The target was an MTH938/NDUFAF3 family protein from Caulobacteraceae.

Target sequence: MLILQDEARPWPVRSLAELTPEQFAEVIGLGAREVEFVLLGVGQVNAQPPRAVREALARAGIGLEFMDTPTAARTYNLLTAEGRRLAAALIAI

Starting minibinder sequence: PLREQAIDRIIEVLKERGQPTSNKLFLYVIFVKILAQFGLDPTLDELDEIYEELIRRGVVKPQ

All structures and binding outcomes described here were computed, with no experimental measurements behind them.

## Mutant 1: L25F/Y28F

The starting binder served as the first template. In its second helix, Leu25 lay against target Arg84 and Tyr28 against target Leu79. With phenylalanine at both positions, predicted affinity decreased, and the template was kept. Phe25 met target Leu79 and Leu86 instead, while Phe28 stayed on Leu79. Either the added bulk or the missing hydroxyl could have been responsible.

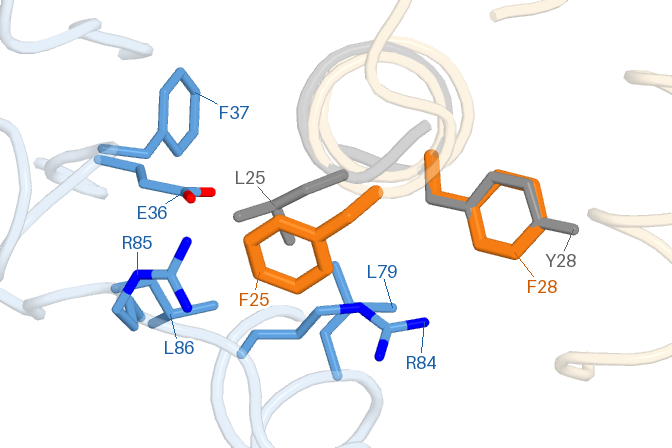
L25F/Y28F is shown with old side chains in gray, new ones in orange and target residues, including Leu79, Arg84 and Leu86, in blue. In every panel, a dashed line is a polar contact in that particular model; the discussion ignores those that don't recur across predictions.

## Mutant 2: K24P/L25M

These edits replaced Lys24, which grazed target Arg84, and Leu25, which rested on it. The pair was predicted to weaken binding. Met25 reached target Glu36, Phe37, Arg84 and Leu86, but binder Ile30 lost contact with target Glu65. Proline restricts the backbone and may have altered how helix 2 sat.

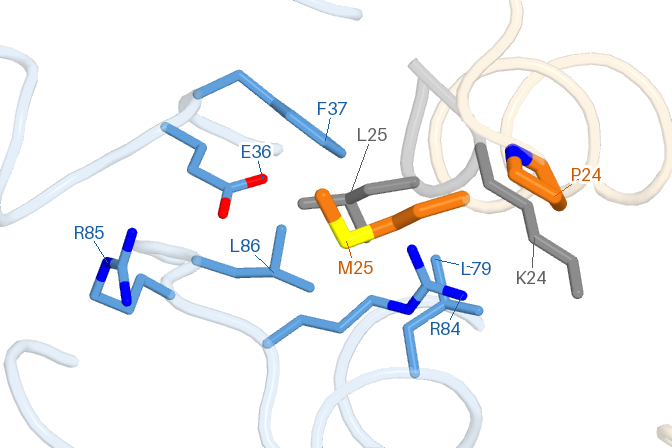
K24P/L25M is shown near target Glu36, Phe37, Arg84 and Leu86.

## Mutant 3: Y28E/A36L/Y51R

Binder Tyr28 contacted target Leu79, Ala36 scarcely reached target Thr71, and Tyr51 in helix 3 had no lasting target contact. Predicted affinity increased with the three edits, and this mutant became the template. Leu36 packed against target Thr71 and Arg74, plausibly filling space that alanine had left empty. Glu28 retained the Leu79 contact despite the nearby negative charge of target Glu82, and Arg51 stayed off the interface. No single edit could be credited.

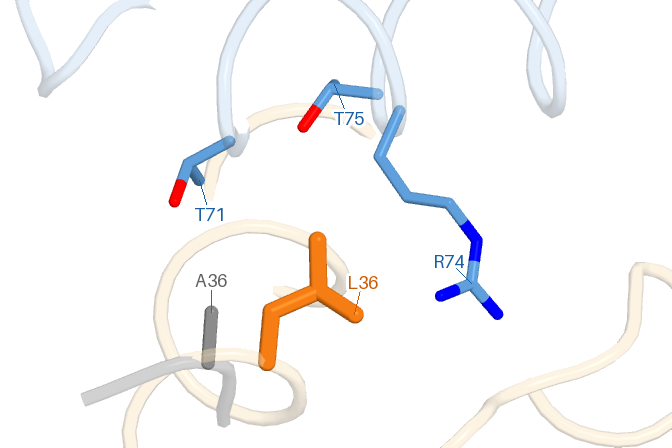
A36L is shown beside target Thr71, Arg74 and Thr75.

## Mutant 4: L25W/L44V

In the new template, Leu25 touched target Phe37 and Glu82, and Leu44 in helix 3 touched target Leu78. Enlarging the first and shortening the second was predicted to weaken binding greatly. Trp25 lay against target Glu36 and Val44 against Glu82. Both positions had lost a hydrophobic partner, which probably left less nonpolar surface buried.

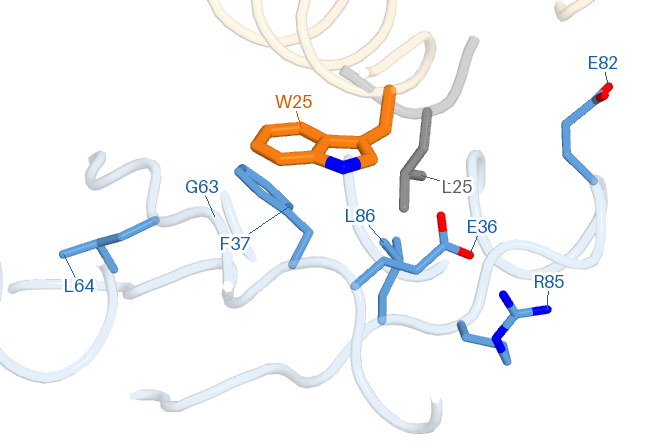
L25W is shown with target Glu36, Phe37 and Glu82.

## Mutant 5: K24R/E28V

Binder Lys24 had no stable target partner, while Glu28 lay on target Leu79, close to Glu82. Predicted affinity decreased when both were replaced. Arg24 formed a salt bridge with Glu82, and Val28 kept the Leu79 contact without the charge repulsion. These apparently favorable contacts did not explain the loss.

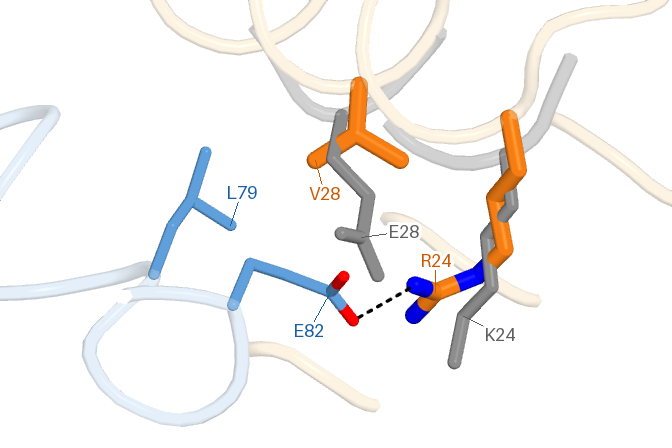
K24R/E28V is shown next to target Leu79 and Glu82.

## Mutant 6: R17F/V32F

Arg17 in binder helix 1 formed a salt bridge with target Glu65, and Val32 in helix 2 sat against target Thr75 and Leu78. With phenylalanine in both places, predicted affinity decreased sharply. The binder could not be reliably placed, so its new contacts were unknown. Loss of the charge pair, crowding against the target helix, or both may have been the cause.

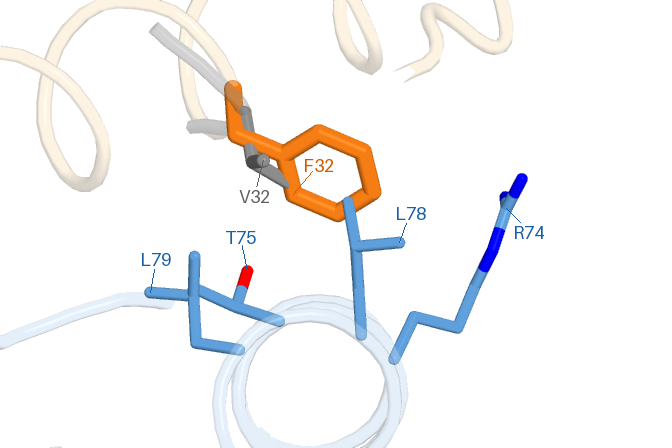
V32F is shown with target Arg74, Thr75, Leu78 and Leu79.

## Mutant 7: F26Y/V32T

Each edit introduced a hydroxyl, one at binder Phe26, which contacted target Phe37, and one at Val32, which contacted target Thr75 and Leu78. Together they were predicted to strengthen binding, and both entered the template. Tyr26 and Thr32 kept the same partners, while target Glu36 gained a hydrogen bond from binder Asn23 and packing from Leu25. The similar shapes may have preserved the fit while allowing a small adjustment nearby, though the two edits were not tested apart.

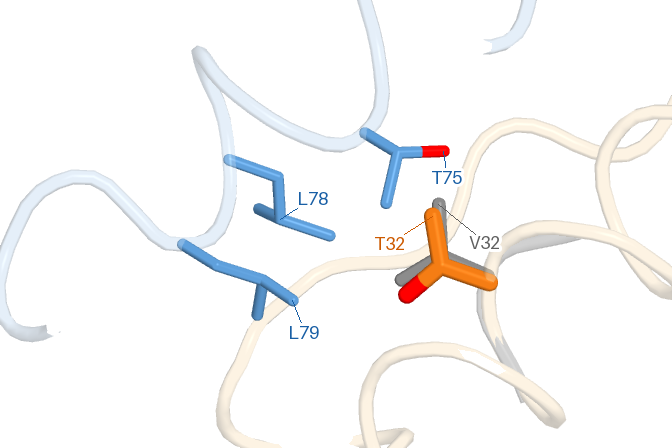
V32T is shown beside target Thr75, Leu78 and Leu79.

## Mutant 8: N23D/L25F

The binder's loop residue Asn23 hydrogen-bonded to target Glu36, and Leu25 touched target Glu36, Phe37 and Glu82. Replacing them brought a large decrease in predicted affinity. Phe25 contacted target Glu36, Phe37, Arg84 and Leu86, but Asp23 had no steady partner, and binder Asp41 lost its salt bridge to target Arg74. A charged aspartate side chain cannot donate a hydrogen bond and would repel Glu36, which may have contributed.

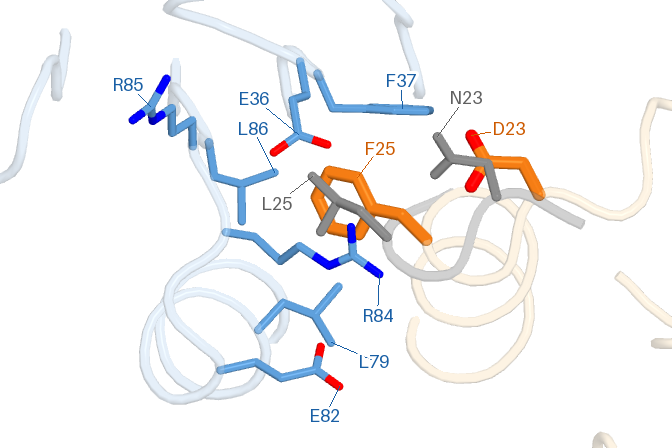
N23D/L25F is shown near target Glu36, Phe37, Arg84 and Leu86.

## Mutant 9: L36M/L44M

Methionine replaced binder Leu36, which lay on target Thr71 and Arg74, and Leu44, which lay on target Leu78. Binding was predicted to weaken substantially. Met36 kept both partners and Met44 added target Leu79 and Glu82. Binder Leu25 gained target Leu86, while Thr32 lost Leu78. The wider contacts did not account for the result; methionine's more flexible chain may have been costlier to hold in place.

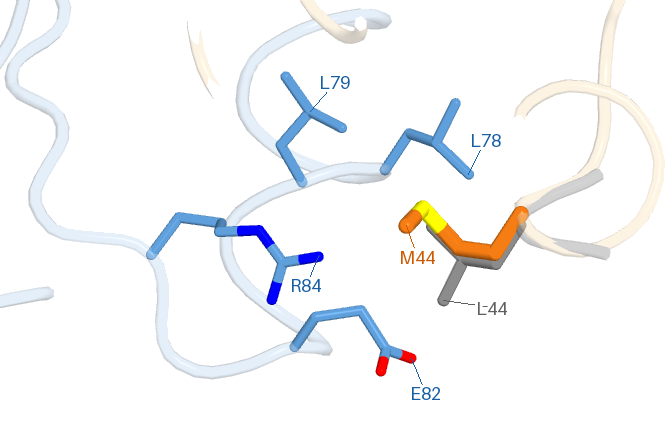
L44M is shown with target Leu78, Leu79, Glu82 and Arg84.

## Mutant 10: Y26Q/L47A

Binder Tyr26 rested on target Phe37, whereas Leu47 only brushed target Leu78 and Leu79. Predicted affinity decreased steeply in this mutant. Gln26 still met Phe37, but Ala47 made no lasting contact. Binder Leu25 and Glu28 engaged target Arg84, and Lys33 reached target Thr71, while Asn23, Glu28 and Leu44 parted from target Glu36, Leu79 and Leu78, respectively. The aromatic ring, the leucine or both may have helped position their neighbors.

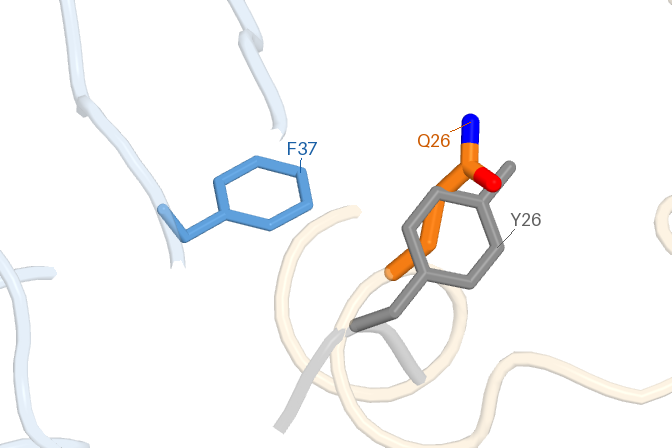
Y26Q is shown beside target Phe37.

## Mutant 11: L25K/L36E/L40M

Three binder leucines were replaced: Leu25, against target Glu36, Phe37 and Glu82; Leu36, against target Thr71 and Arg74; and Leu40, a loop residue that skimmed Arg74. The combination was predicted to weaken binding severely. The binder docked differently, with Lys25 touching Phe37 and forming a salt bridge to Glu36, while neither binder Glu36 nor Met40 held a target contact. An ion pair apparently could not make up for the lost leucine packing.

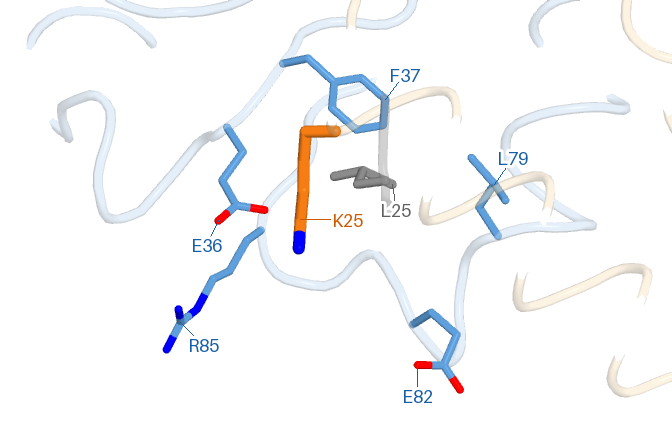
L25K is shown near target Glu36, Phe37 and Glu82.

## Mutant 12: R17H/L25N

Binder Arg17 paired with target Glu65, and Leu25 lay among target Glu36, Phe37 and Glu82. On their replacement, predicted affinity decreased greatly. His17 had no steady target contact. Asn25 hydrogen-bonded to target Glu36 and Arg84, and that arginine paired with binder Glu28 but also lay near the positive Lys24. Histidine was probably too short and too weakly charged to replace arginine, and asparagine offered little nonpolar surface.

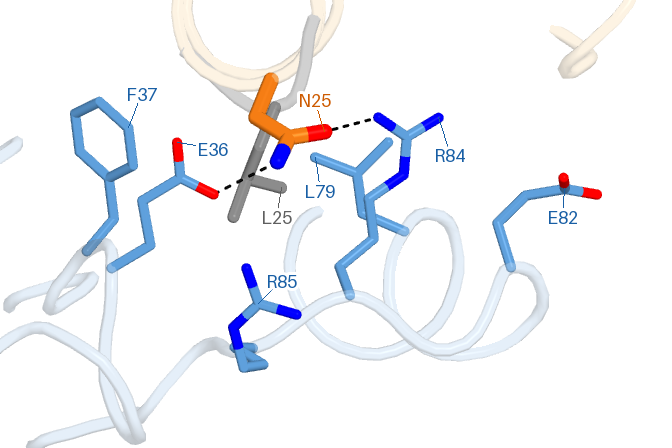
L25N is shown with target Glu36, Phe37 and Arg84.

## Mutant 13: N23D/L25K/L44V

In the template, Asn23 hydrogen-bonded to target Glu36, Leu25 touched target Glu36, Phe37 and Glu82, and Leu44 touched target Leu78. The three edits were predicted to weaken binding by a wide margin. Lys25 formed a salt bridge with Glu36 but left Phe37, Asp23 lost the hydrogen bond, and Val44 met Leu78 and Glu82. Binder Glu28 traded its proximity to Glu82 for a bridge to target Arg84, which also neared binder Lys24. Again, new ion pairs seemed a poor exchange for the original contacts.

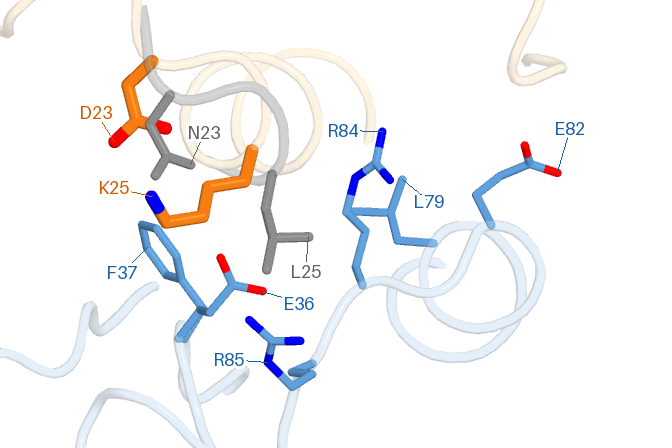
N23D/L25K is shown near target Glu36, Phe37, Glu82 and Arg84.

## Mutant 14: P1S/T21P

Pro1 and Thr21 lay in binder loops, and neither had a persistent target contact. Predicted affinity increased, making this mutant the template. Ser1 and Pro21 also stayed clear of the target, and the hydrogen bond from binder Asn23 to target Glu36 disappeared, so the contacts offered no explanation. Proline might have stiffened the loop leading into helix 2, but its effect was not separated from that of Ser1.

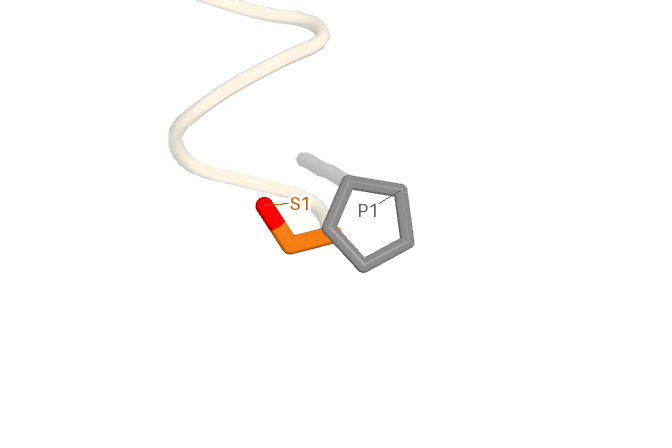
P1S is shown, with no target residue close enough to draw.

## Mutant 15: N23D/E28Y

Binder Asn23 now only grazed target Glu36. Glu28 lay on target Leu79, near Glu82, and formed a salt bridge with target Arg84. This mutant was predicted to weaken binding. Tyr28 kept the Leu79 contact but lacked the bridge, and Asp23 placed a negative charge near Glu36. Either electrostatic change could have contributed.

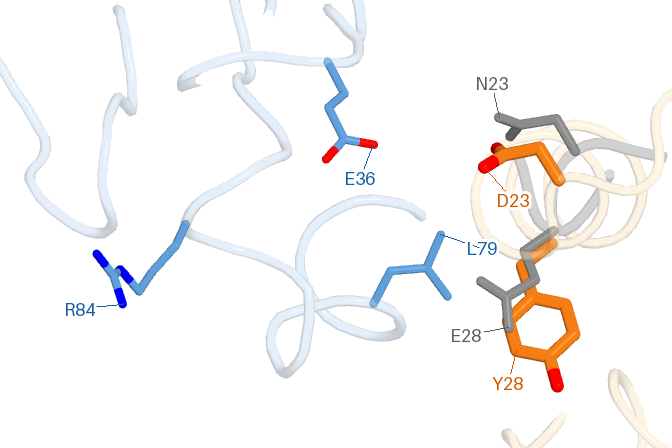
N23D/E28Y is shown with target Glu36, Leu79 and Arg84.

## Mutant 16: Y26F/T32V/L36D

Binder Tyr26, on target Phe37, and Thr32, on target Thr75, reverted to their starting residues, while Leu36, on target Thr71 and Arg74, became aspartate. A large decrease in predicted affinity followed. The restored residues kept those partners, and binder Val29 gained Phe37. Asp36 hydrogen-bonded to Thr71 and paired with Arg74, which lost its bridge to binder Asp41. The aspartate may simply have taken over an existing ion pair at the cost of nonpolar packing, although the reversions could also have mattered.

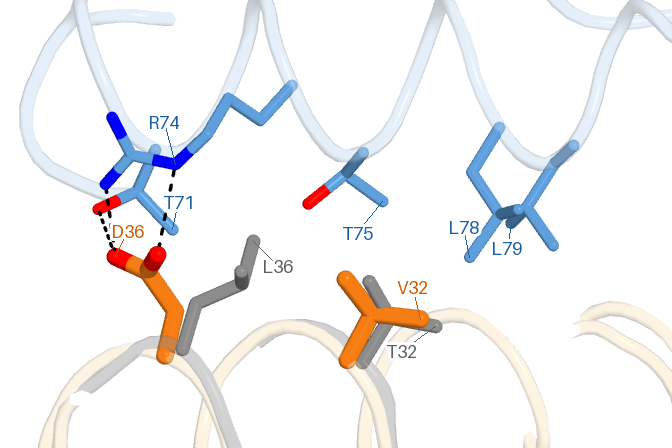
T32V/L36D is shown beside target Thr71, Arg74 and Thr75.

## Mutant 17: E46D/V60A

Neither Glu46 in binder helix 3 nor Val60 in the terminal loop made steady contact with the target. Shortening both left predicted affinity essentially unchanged, and the template was retained. Asp46 and Ala60 were likewise outside the interface, which probably explained the tolerance.

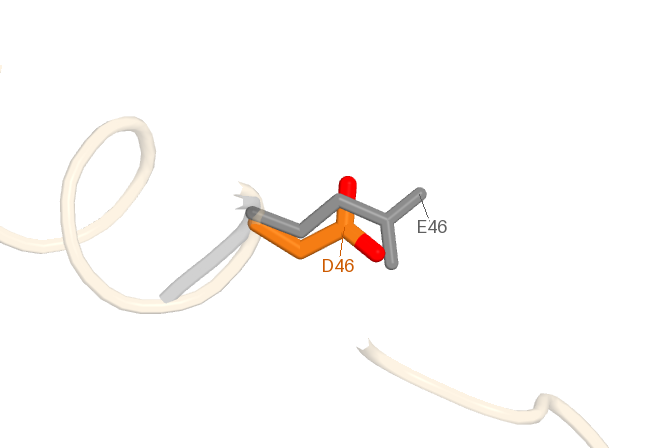
E46D is shown, with no target residue within drawing range.

## Mutant 18: E28T/K33F/L44I

Binder Lys33 lay along target Glu65 and Met67, forming a salt bridge with Glu65 and a hydrogen bond to the backbone of target Phe66. Glu28 engaged target Leu79 and Arg84, and Leu44 touched target Leu78 and Glu82. Replacing all three was predicted to weaken binding drastically. No dependable bound arrangement emerged. Phenylalanine could supply neither of lysine's polar interactions, making K33F a plausible cause, though not an isolated one.

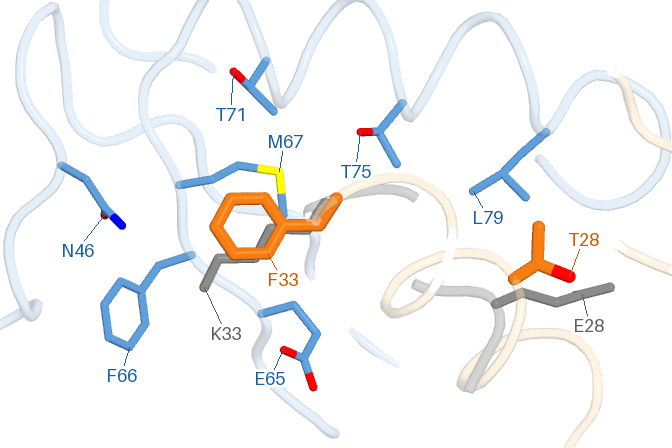
E28T/K33F is shown with target Glu65, Phe66, Met67 and Leu79.

## What the predictions favored

The best design was mutant 14, which combined Y28E/A36L/Y51R, F26Y/V32T and P1S/T21P. Its predicted affinity was far higher than that of the starting binder, and its interface was modelled with confidence.

Final sequence: SLREQAIDRIIEVLKERGQPPSNKLYLEVIFTKILLQFGLDPTLDELDEIREELIRRGVVKPQ

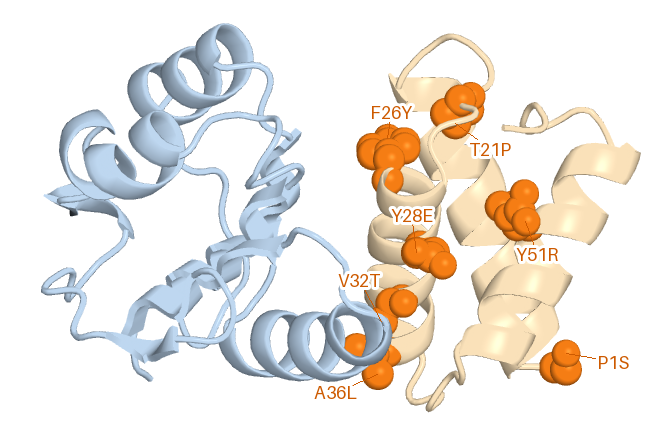
The final complex is shown with the target in pale blue, the binder in pale orange and side chains that differ from the start as orange spheres.

The predictions favored a binder that laid helix 2 across the target's nonpolar surface. Leu25 and the aromatic Tyr26 covered target Phe37, Val29 met target Leu39 and Leu79, and Ile30 lay against target Glu65. The compact Thr32 fitted against target Thr75, and Leu36 reached target Thr71 and Arg74. From helix 3, Leu44 covered target Leu78.

Around this packing, the favored charges complemented the target's: binder Arg17 and Lys33 for Glu65, binder Asp41 for Arg74, and binder Glu28 for Arg84. Lys33 also bonded to the target backbone at Phe66.

The predictions disfavored mutants that replaced leucine at binder positions 25, 36 or 44, even when the newcomer added contacts or a salt bridge. They also disfavored those with aspartate at 23, glutamine at 26, a bulky ring at 32, or no charge at 17, 28 or 33 where the template had one. Because every mutant combined several edits, these preferences for individual positions remained inferences.